Designing a minibinder against an archaeal sliding clamp

Our target is a DNA polymerase sliding clamp from Thermoprotei, possibly just one domain of it. The site is a helix, the turn that follows it, and a neighbouring strand with an exposed backbone edge.

Here is the target sequence: MTVKCEAYLVEEALQSIKNALLKYLQASCKRVLAMVRLTGQRRVRIDFYGLYNYYEGTESFPRFIDAYSYAVQCTSLDTVSQVLGGVVSEGGESGYQLVLSIERFEDVCREVSIQSEEQS

And here is the 90-residue minibinder we start from: MLKDVLSEEQWKTVLKIIEKLKKKYKGATIKEIEVYKIKGKDVVIVNIIFEFDGKRKVEQYVIAKDGKVLEVPSGFHFVAEDSVKYREEL

Computed backbone of the complex, before any changes:
Amino acid sequence: MTVKCEAYLVEEALQSIKNALLKYLQASCKRVLAMVRLTGQRRVRIDFYGLYNYYEGTESFPRFIDAYSYAVQCTSLDTVSQVLGGVVSEGGESGYQLVLSIERFEDVCREVSIQSEEQS
Amino acid sequence: MLKDVLSEEQWKTVLKIIEKLKKKYKGATIKEIEVYKIKGKDVVIVNIIFEFDGKRKVEQYVIAKDGKVLEVPSGFHFVAEDSVKYREEL
């Protein structure tokens, strides 16, 4: 079957993968930063495998990879990368990873902490 | 030789990990130990490469200078950009 690209499904796919990332960061941000600093990493690299447990499936996209694949196919890798706030590249256990500068990662972590505090 | 690259406590931890792996994977053959030393950092990254049930397996540990094994967040990916690799085949 040919994949139909619908604007509302693209938006749903992008939002669902972004939400998984945000939930991962809410749970892991401080530990990831600590490990990055302890090991002297120049960039933060997050395997998509780490995001799967934080993904809430939708009727259209039961799995993270379903939403990701649809979004990439219907937009572009660059668009999806920008939505996630980094660069998506091949690598890692899942075959994909998100790469961010430490500065960008720190900014996202701060934003996530503020959002979490305001919602509680 | 790896003994000279690691702190005494880090080396003790590596030996304990090997013993635990041998107990968990009965019959496993430890093939290789890789240590990554990062410039200016006290932690080391240790890869234990072993064969079990005909399959090659790698387990990675982050070990502090005092020998403590640090918890690595799910999905975190280490790249040895500014590290010196030491290897010992067994």
């Amino acid at each position: 079957m040919t994949v139909k690209c619908e604007a509302y499904l693209v938006e749903e796919a992008l939002q669902s993968i972004k939400n998984a990332l945000l939930k991962y960061l809410q749970a892991s941000c401080k530990r990831v930063l600590a490990m990055v600093r302890l090991t002297g990493q120049r960039r933060v690299r997050i395997d998509f495998y780490g995001l799967y447990n934080y993904y809430e499936g939708t009727e259209s996209f039961p799995r993270f990879i379903d939403a990701y694949s649809y979004a990439v196919q219907c937009t572009s890798l660059d668009t999806v990368s920008q939505v996630l706030g980094g660069v998506v590249s091949e690598g890692g256990e899942s075959g994909y990873q998100l790469v961010l500068s430490i500065e960008r990662f720190e900014d996202v972590c701060r934003e996530v902490s503020i959002q979490s505090e305001e919602q509680s | 030789m790896l003994k000279d690259v690691l702190s005494e406590e880090q080396w003790k931890t590596v030996l304990k990990i090997i013993e635990k792996l041998k107990k968990k994977y009965k019959g496993a053959t430890i093939k290789e130990i890789e240590v990554y030393k990062i410039k200016g950092k006290d932690v080391v990254i240790v890869n234990i490469i072993f064969e079990f049930d005909g399959k090659r397996k790698v387990e990675q540990y982050v070990i502090a200078k005092d020998g403590k094994v640090l918890e690595v967040p799910s999905g975190f990916h280490f790249v040895a950009e500014d590290s010196v690799k030491y290897r010992e085949e067994l």

The target's helix presents V32, M35, V36, L38 and T39, the turn holds G40 and Q41, and the strand runs from R43 to D47. The starting binder lays its G75 and H77 along that strand, backbone to backbone, while its F76 and F78 face the helix and turn.

The structures and the effect of every substitution are inferred from computer predictions, not measured. Each trial is made on the running best and compared with it.

We begin with L to Y at position 70, in the binder's fourth strand, and the design ranks better. The leucine only grazes the target's M35 and L38, whereas the tyrosine rests against both. A broad ring probably covers this greasy patch more fully. The gain comes even though the binder's E71 loses a salt bridge to the target's R31, and its K41 loses a hydrogen bond to the backbone of the target's R37. We keep Y70.

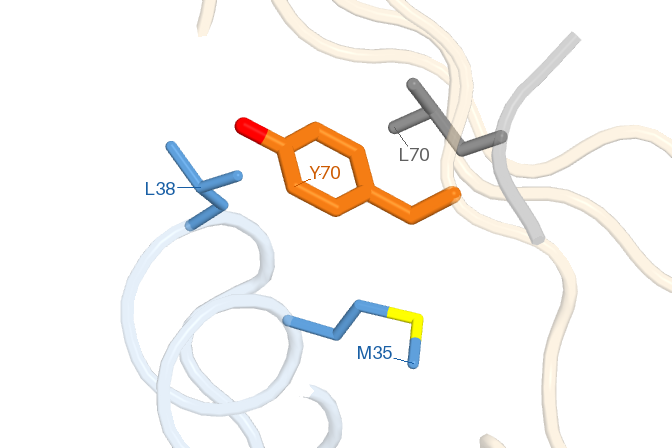
L to Y at position 70 beside the target's M35 and L38, with the old side chain gray, the new one orange and target residues blue. In every panel, a dashed line is a polar contact in that particular model; the description keeps to bonds found in a majority of the models.

Next is E to T at position 81, in a binder loop, which also ranks better. In the running best, the glutamate does little more than brush the target's R42. Threonine hydrogen bonds to the target's Q41 through both backbone and side chain, so a short polar group seems to suit this turn. The binder's K41 also recovers its bond to the target's R37. T81 is carried forward.

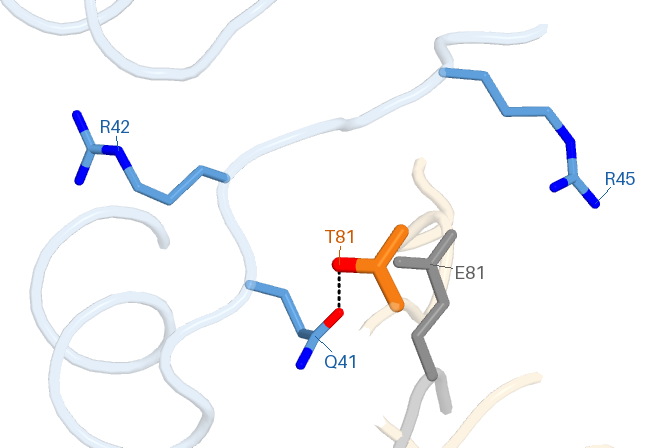
E to T at position 81, with the target's Q41, R42 and R45.

Now we combine K to R at position 41, H to Q at position 77 and V to I at position 79. Together they rank better. The binder's R41, in a loop, does what lysine did, bonding to the backbone of the target's R37 and touching T39. Q77 retains the backbone pairing with the target's R45 and now leans on that residue too. I79 preserves valine's contacts with the target's R43, V44 and R45, and its extra carbon extends the reach to V99. We cannot credit any one substitution, and all three join the running best.

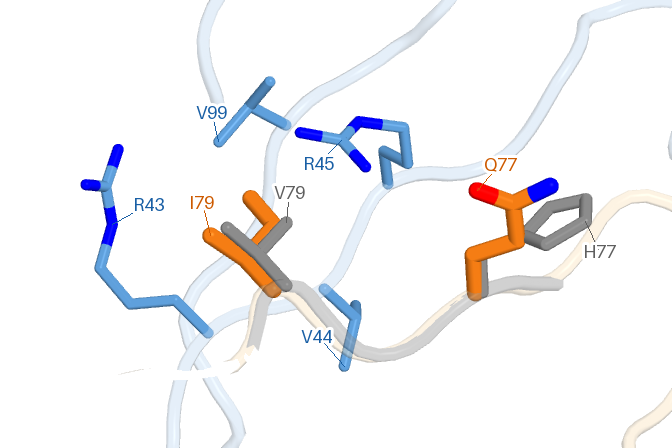
V to I at position 79 and H to Q at position 77, with the target's R43, V44, R45 and V99.

With F to L at position 78, in the binder's fifth strand, the design ranks worse. Phenylalanine nestles among the target's M35, V36, Q41 and V44, bridging helix and strand. Leucine trades these for T39. It is still hydrophobic, but apparently cannot fill the same space, so F78 stays.

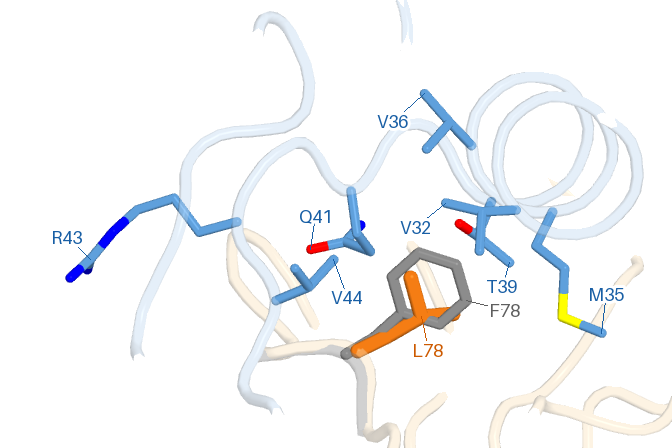
F to L at position 78, among target residues including M35, V36, T39, Q41 and V44.

The next trial joins D to G at position 42, K to R at position 57 and F to I at position 76, and it ranks worse. Binder position 42 has no lasting contact either way. At 57, lysine's salt bridge to the target's E93 dwindles to a faint touch. At 76, isoleucine keeps the target's V44 and finds I46, but loses V32 and F105. Either loss could matter, and we keep none of these substitutions.

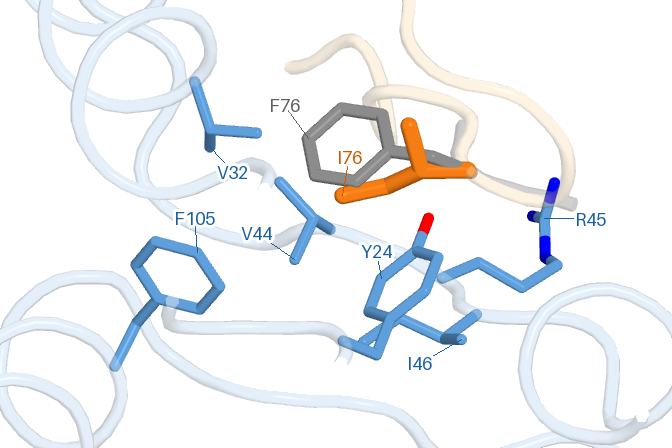
F to I at position 76, with target residues including V32, V44, I46 and F105.

Taken alone, K to R at position 57 ranks about the same. From the binder's third strand, arginine forms the salt bridge with the target's E93 as lysine does, and also lies against it. Either positive side chain seems to serve, which shifts suspicion for the previous trial toward the lost F76 ring, without proving it. The running best retains K57.

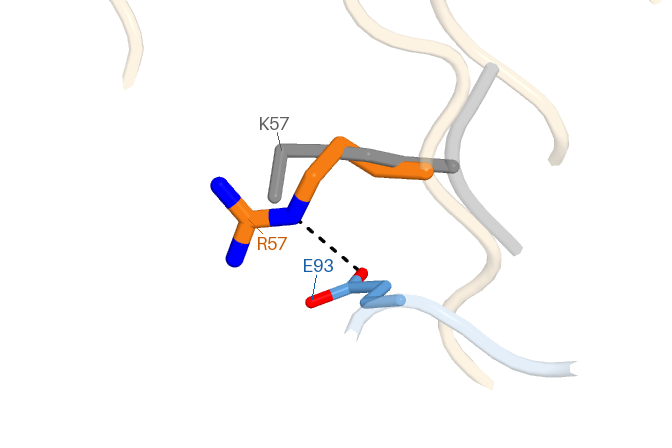
K to R at position 57, beside the target's E93.

We turn to Y to K at position 70, which ranks far worse. Lysine still touches the target's L38 but lets go of M35. A thin, flexible chain with a charged tip is probably a poor cover for this hydrophobic patch, and we discard it.

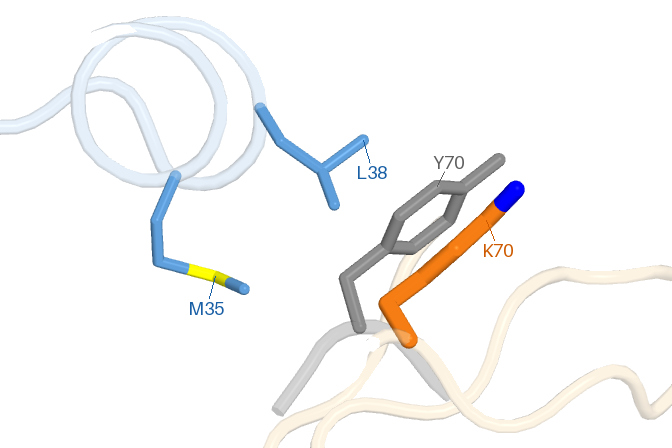
Y to K at position 70, with the target's M35 and L38.

For Y to I at position 70, the ranking is again far worse. The prediction cannot place the binder reliably, so we have no new contacts to interpret. Still, tyrosine has now outranked both leucine and isoleucine, suggesting that shape and reach matter here as well as hydrophobicity. Y70 remains.

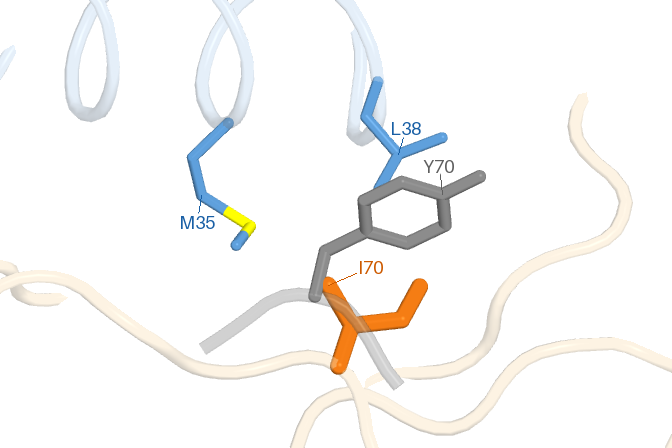
Y to I at position 70, shown with the target's M35 and L38.

Then comes R to L at position 41, and this ranks far worse. Leucine still touches the target's T39, but its side chain cannot hydrogen bond to the backbone of R37. The binder's V43 and I45 also come away from the target's T39, and its K57 loses the salt bridge. Arginine may be steadying the whole arrangement from the end of the helix, where backbone carbonyls tend to welcome a positive donor. We keep R41.

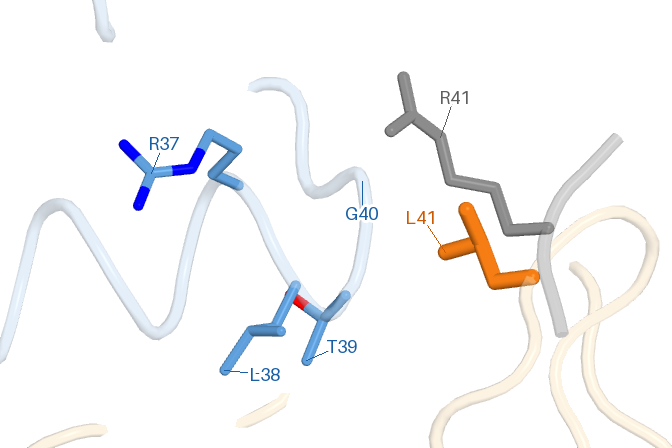
R to L at position 41, beside the target's R37, L38, T39 and G40.

R to Q at position 41 likewise ranks far worse. Glutamine can donate hydrogen bonds, yet here it simply sits against the target's T39 and G40, and the bond to R37 is gone. The binder's Y70 also slips off the target's M35. Polarity alone appears insufficient without length or positive charge, so the running best is unchanged.

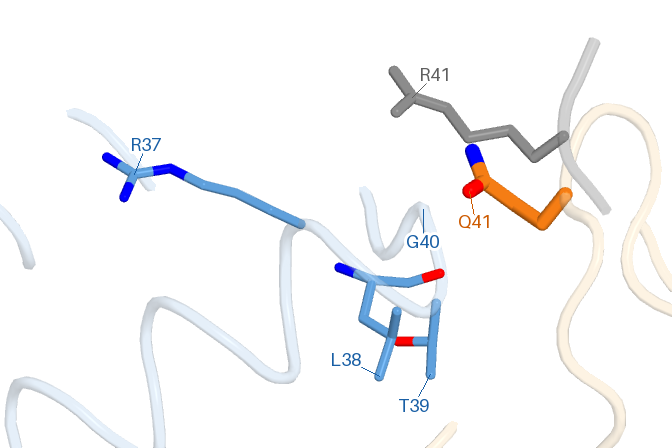
R to Q at position 41, next to the target's R37, L38, T39 and G40.

Now take R to L at position 41, V to T at position 43 and G to V at position 75. The combination ranks far worse. The binder's L41 again lacks the bond to the target's R37. Its T43 gains a hydrogen bond to the backbone of the target's L38 but loses valine's contact with T39. Its V75 still pairs with the target's D47 and adds contact with Y49 and G50. These additions do not rescue L41, and we cannot judge them separately. All three are dropped.

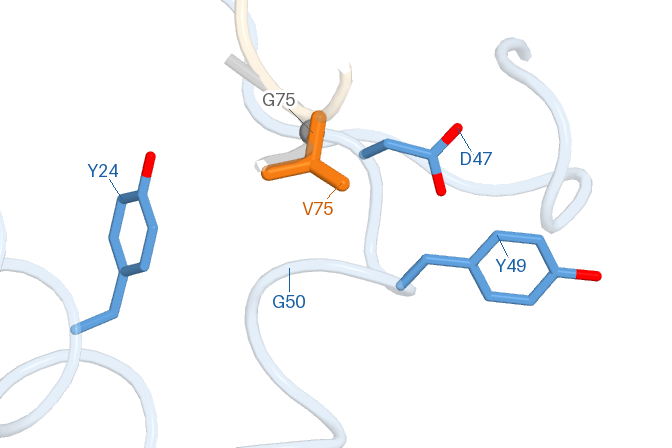
G to V at position 75, with the target's Y24, D47, Y49 and G50.

When we try F to E at position 78, the design ranks far worse. No trustworthy placement of the binder emerges, so any explanation rests on chemistry. Putting a negative charge into the largely hydrophobic space by the target's M35, V36 and V44 is likely to be costly. We stay with phenylalanine.

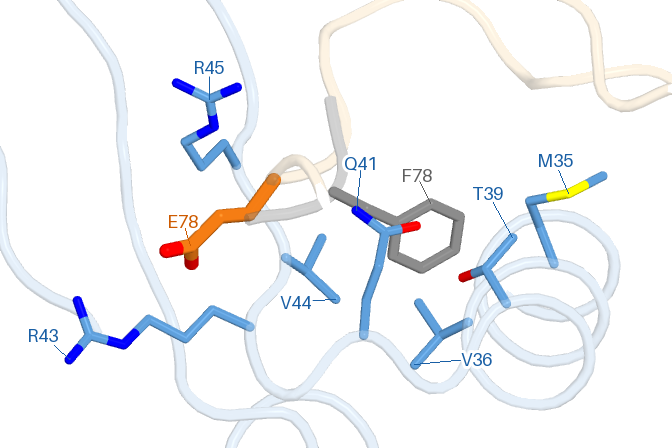
F to E at position 78, shown with target residues including M35, V36, Q41 and V44.

F to Y at position 78 ranks far worse too. Only a hydroxyl is added, yet the ring leaves the target's M35, V36 and V44 and lies against T39 and Q41. The binder's F76 picks up M35 and V36, while its K57 loses the salt bridge. The pocket perhaps has no room or partner for that hydroxyl, and F78 is retained.

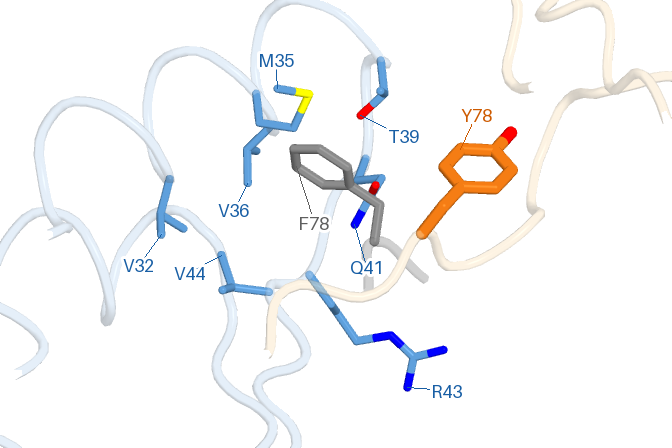
F to Y at position 78, with target residues including M35, V36, T39, Q41 and V44.

Next we have M to S at position 1, K to R at position 57 and V to L at position 72, which together rank about the same. Position 1 has no persistent contact, R57 keeps the salt bridge to the target's E93, and L72 touches the target's M35 just as valine does. Each position keeps its role, and the running best stands.

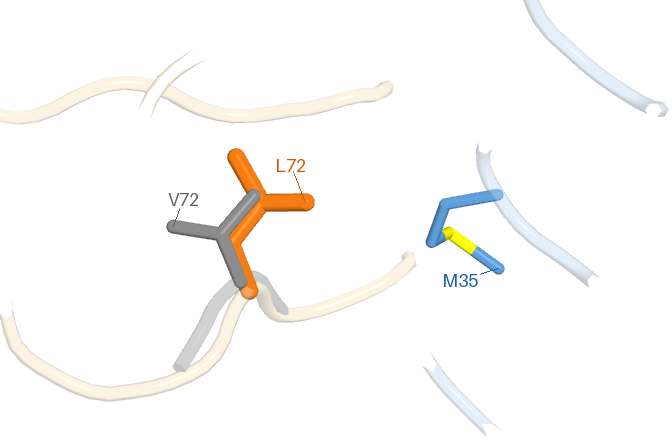
V to L at position 72, beside the target's M35.

With R to S at position 41, K to N at position 57 and A to Y at position 80, the result ranks far worse. The binder's S41 bonds to the backbone of the target's L38 in place of R37. N57 loses the salt bridge to the target's E93, and Y80 finds no steady partner where alanine grazed the target's Q41. The outcome fits the other losses of R41, though the blame may be shared. Nothing is carried forward.

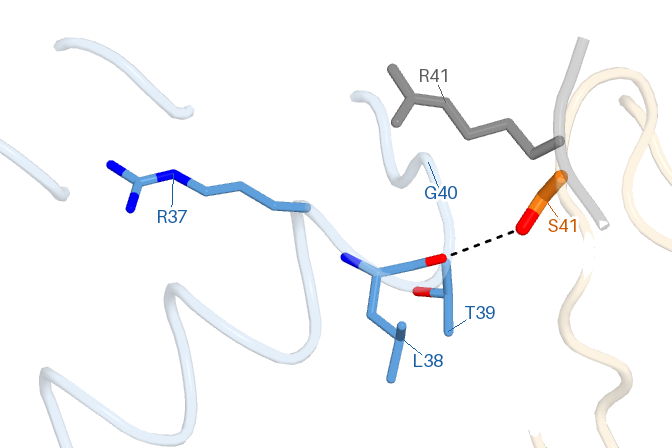
R to S at position 41, with the target's R37, L38, T39 and G40.

A design with Y to H at position 70, P to I at position 73 and F to M at position 78 ranks worse. The smaller histidine ring keeps the target's L38 but misses M35. I73 stays on the target's S28, exchanging V32 for Y24 and R31. M78 holds the target's M35, V36 and Q41 and adds T39, but loses V44. Both aromatic positions give up a hydrophobic partner, which may explain the drop, though this trial cannot separate the three. We set them aside.

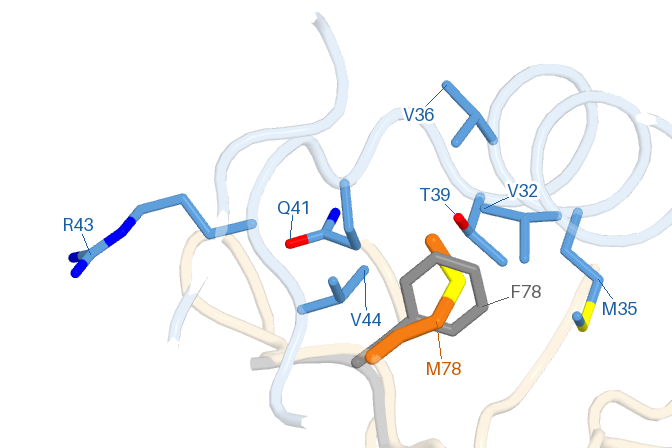
F to M at position 78, among target residues including M35, V36, T39, Q41 and V44.

The overall best is therefore the design from the third trial, carrying R41, Y70, Q77, I79 and T81. It ranks far better than the start, and its interface is predicted with confidence.

Here is its sequence: MLKDVLSEEQWKTVLKIIEKLKKKYKGATIKEIEVYKIKGRDVVIVNIIFEFDGKRKVEQYVIAKDGKVYEVPSGFQFIATDSVKYREEL

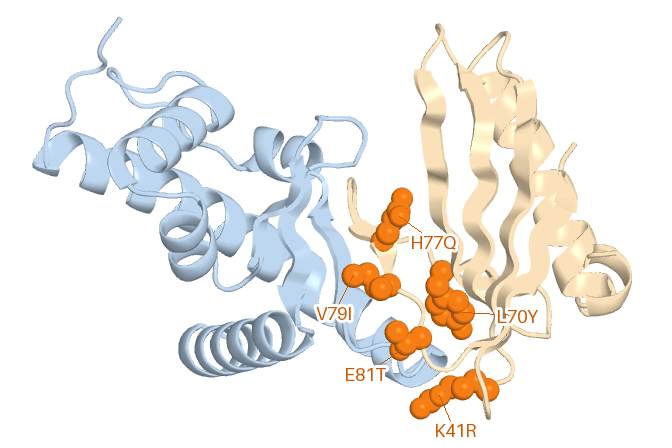
The whole final complex, with the target pale blue, the binder pale orange and the side chains that differ from the start as orange spheres.

So what does this target want? The predictions favor a binder that pairs with the exposed strand, using the backbones of its G75, Q77 and I79 against the target's D47, R45 and R43. Beside that pairing, they favor phenylalanine at 78 between helix and strand, tyrosine at 70 over the target's M35 and L38, and probably phenylalanine at 76 reaching the target's V32, V44 and F105.

Around this core, they favor a long, positive side chain at binder position 41 for the end of the helix, and threonine at 81 for the target's Q41. Lysine or arginine serves at 57, opposite the target's E93, and valine or leucine appears acceptable at 72. What they advise against is a shorter, neutral side chain at 41, an aliphatic or charged one at 70, and a smaller, charged or hydroxyl-bearing one at 78.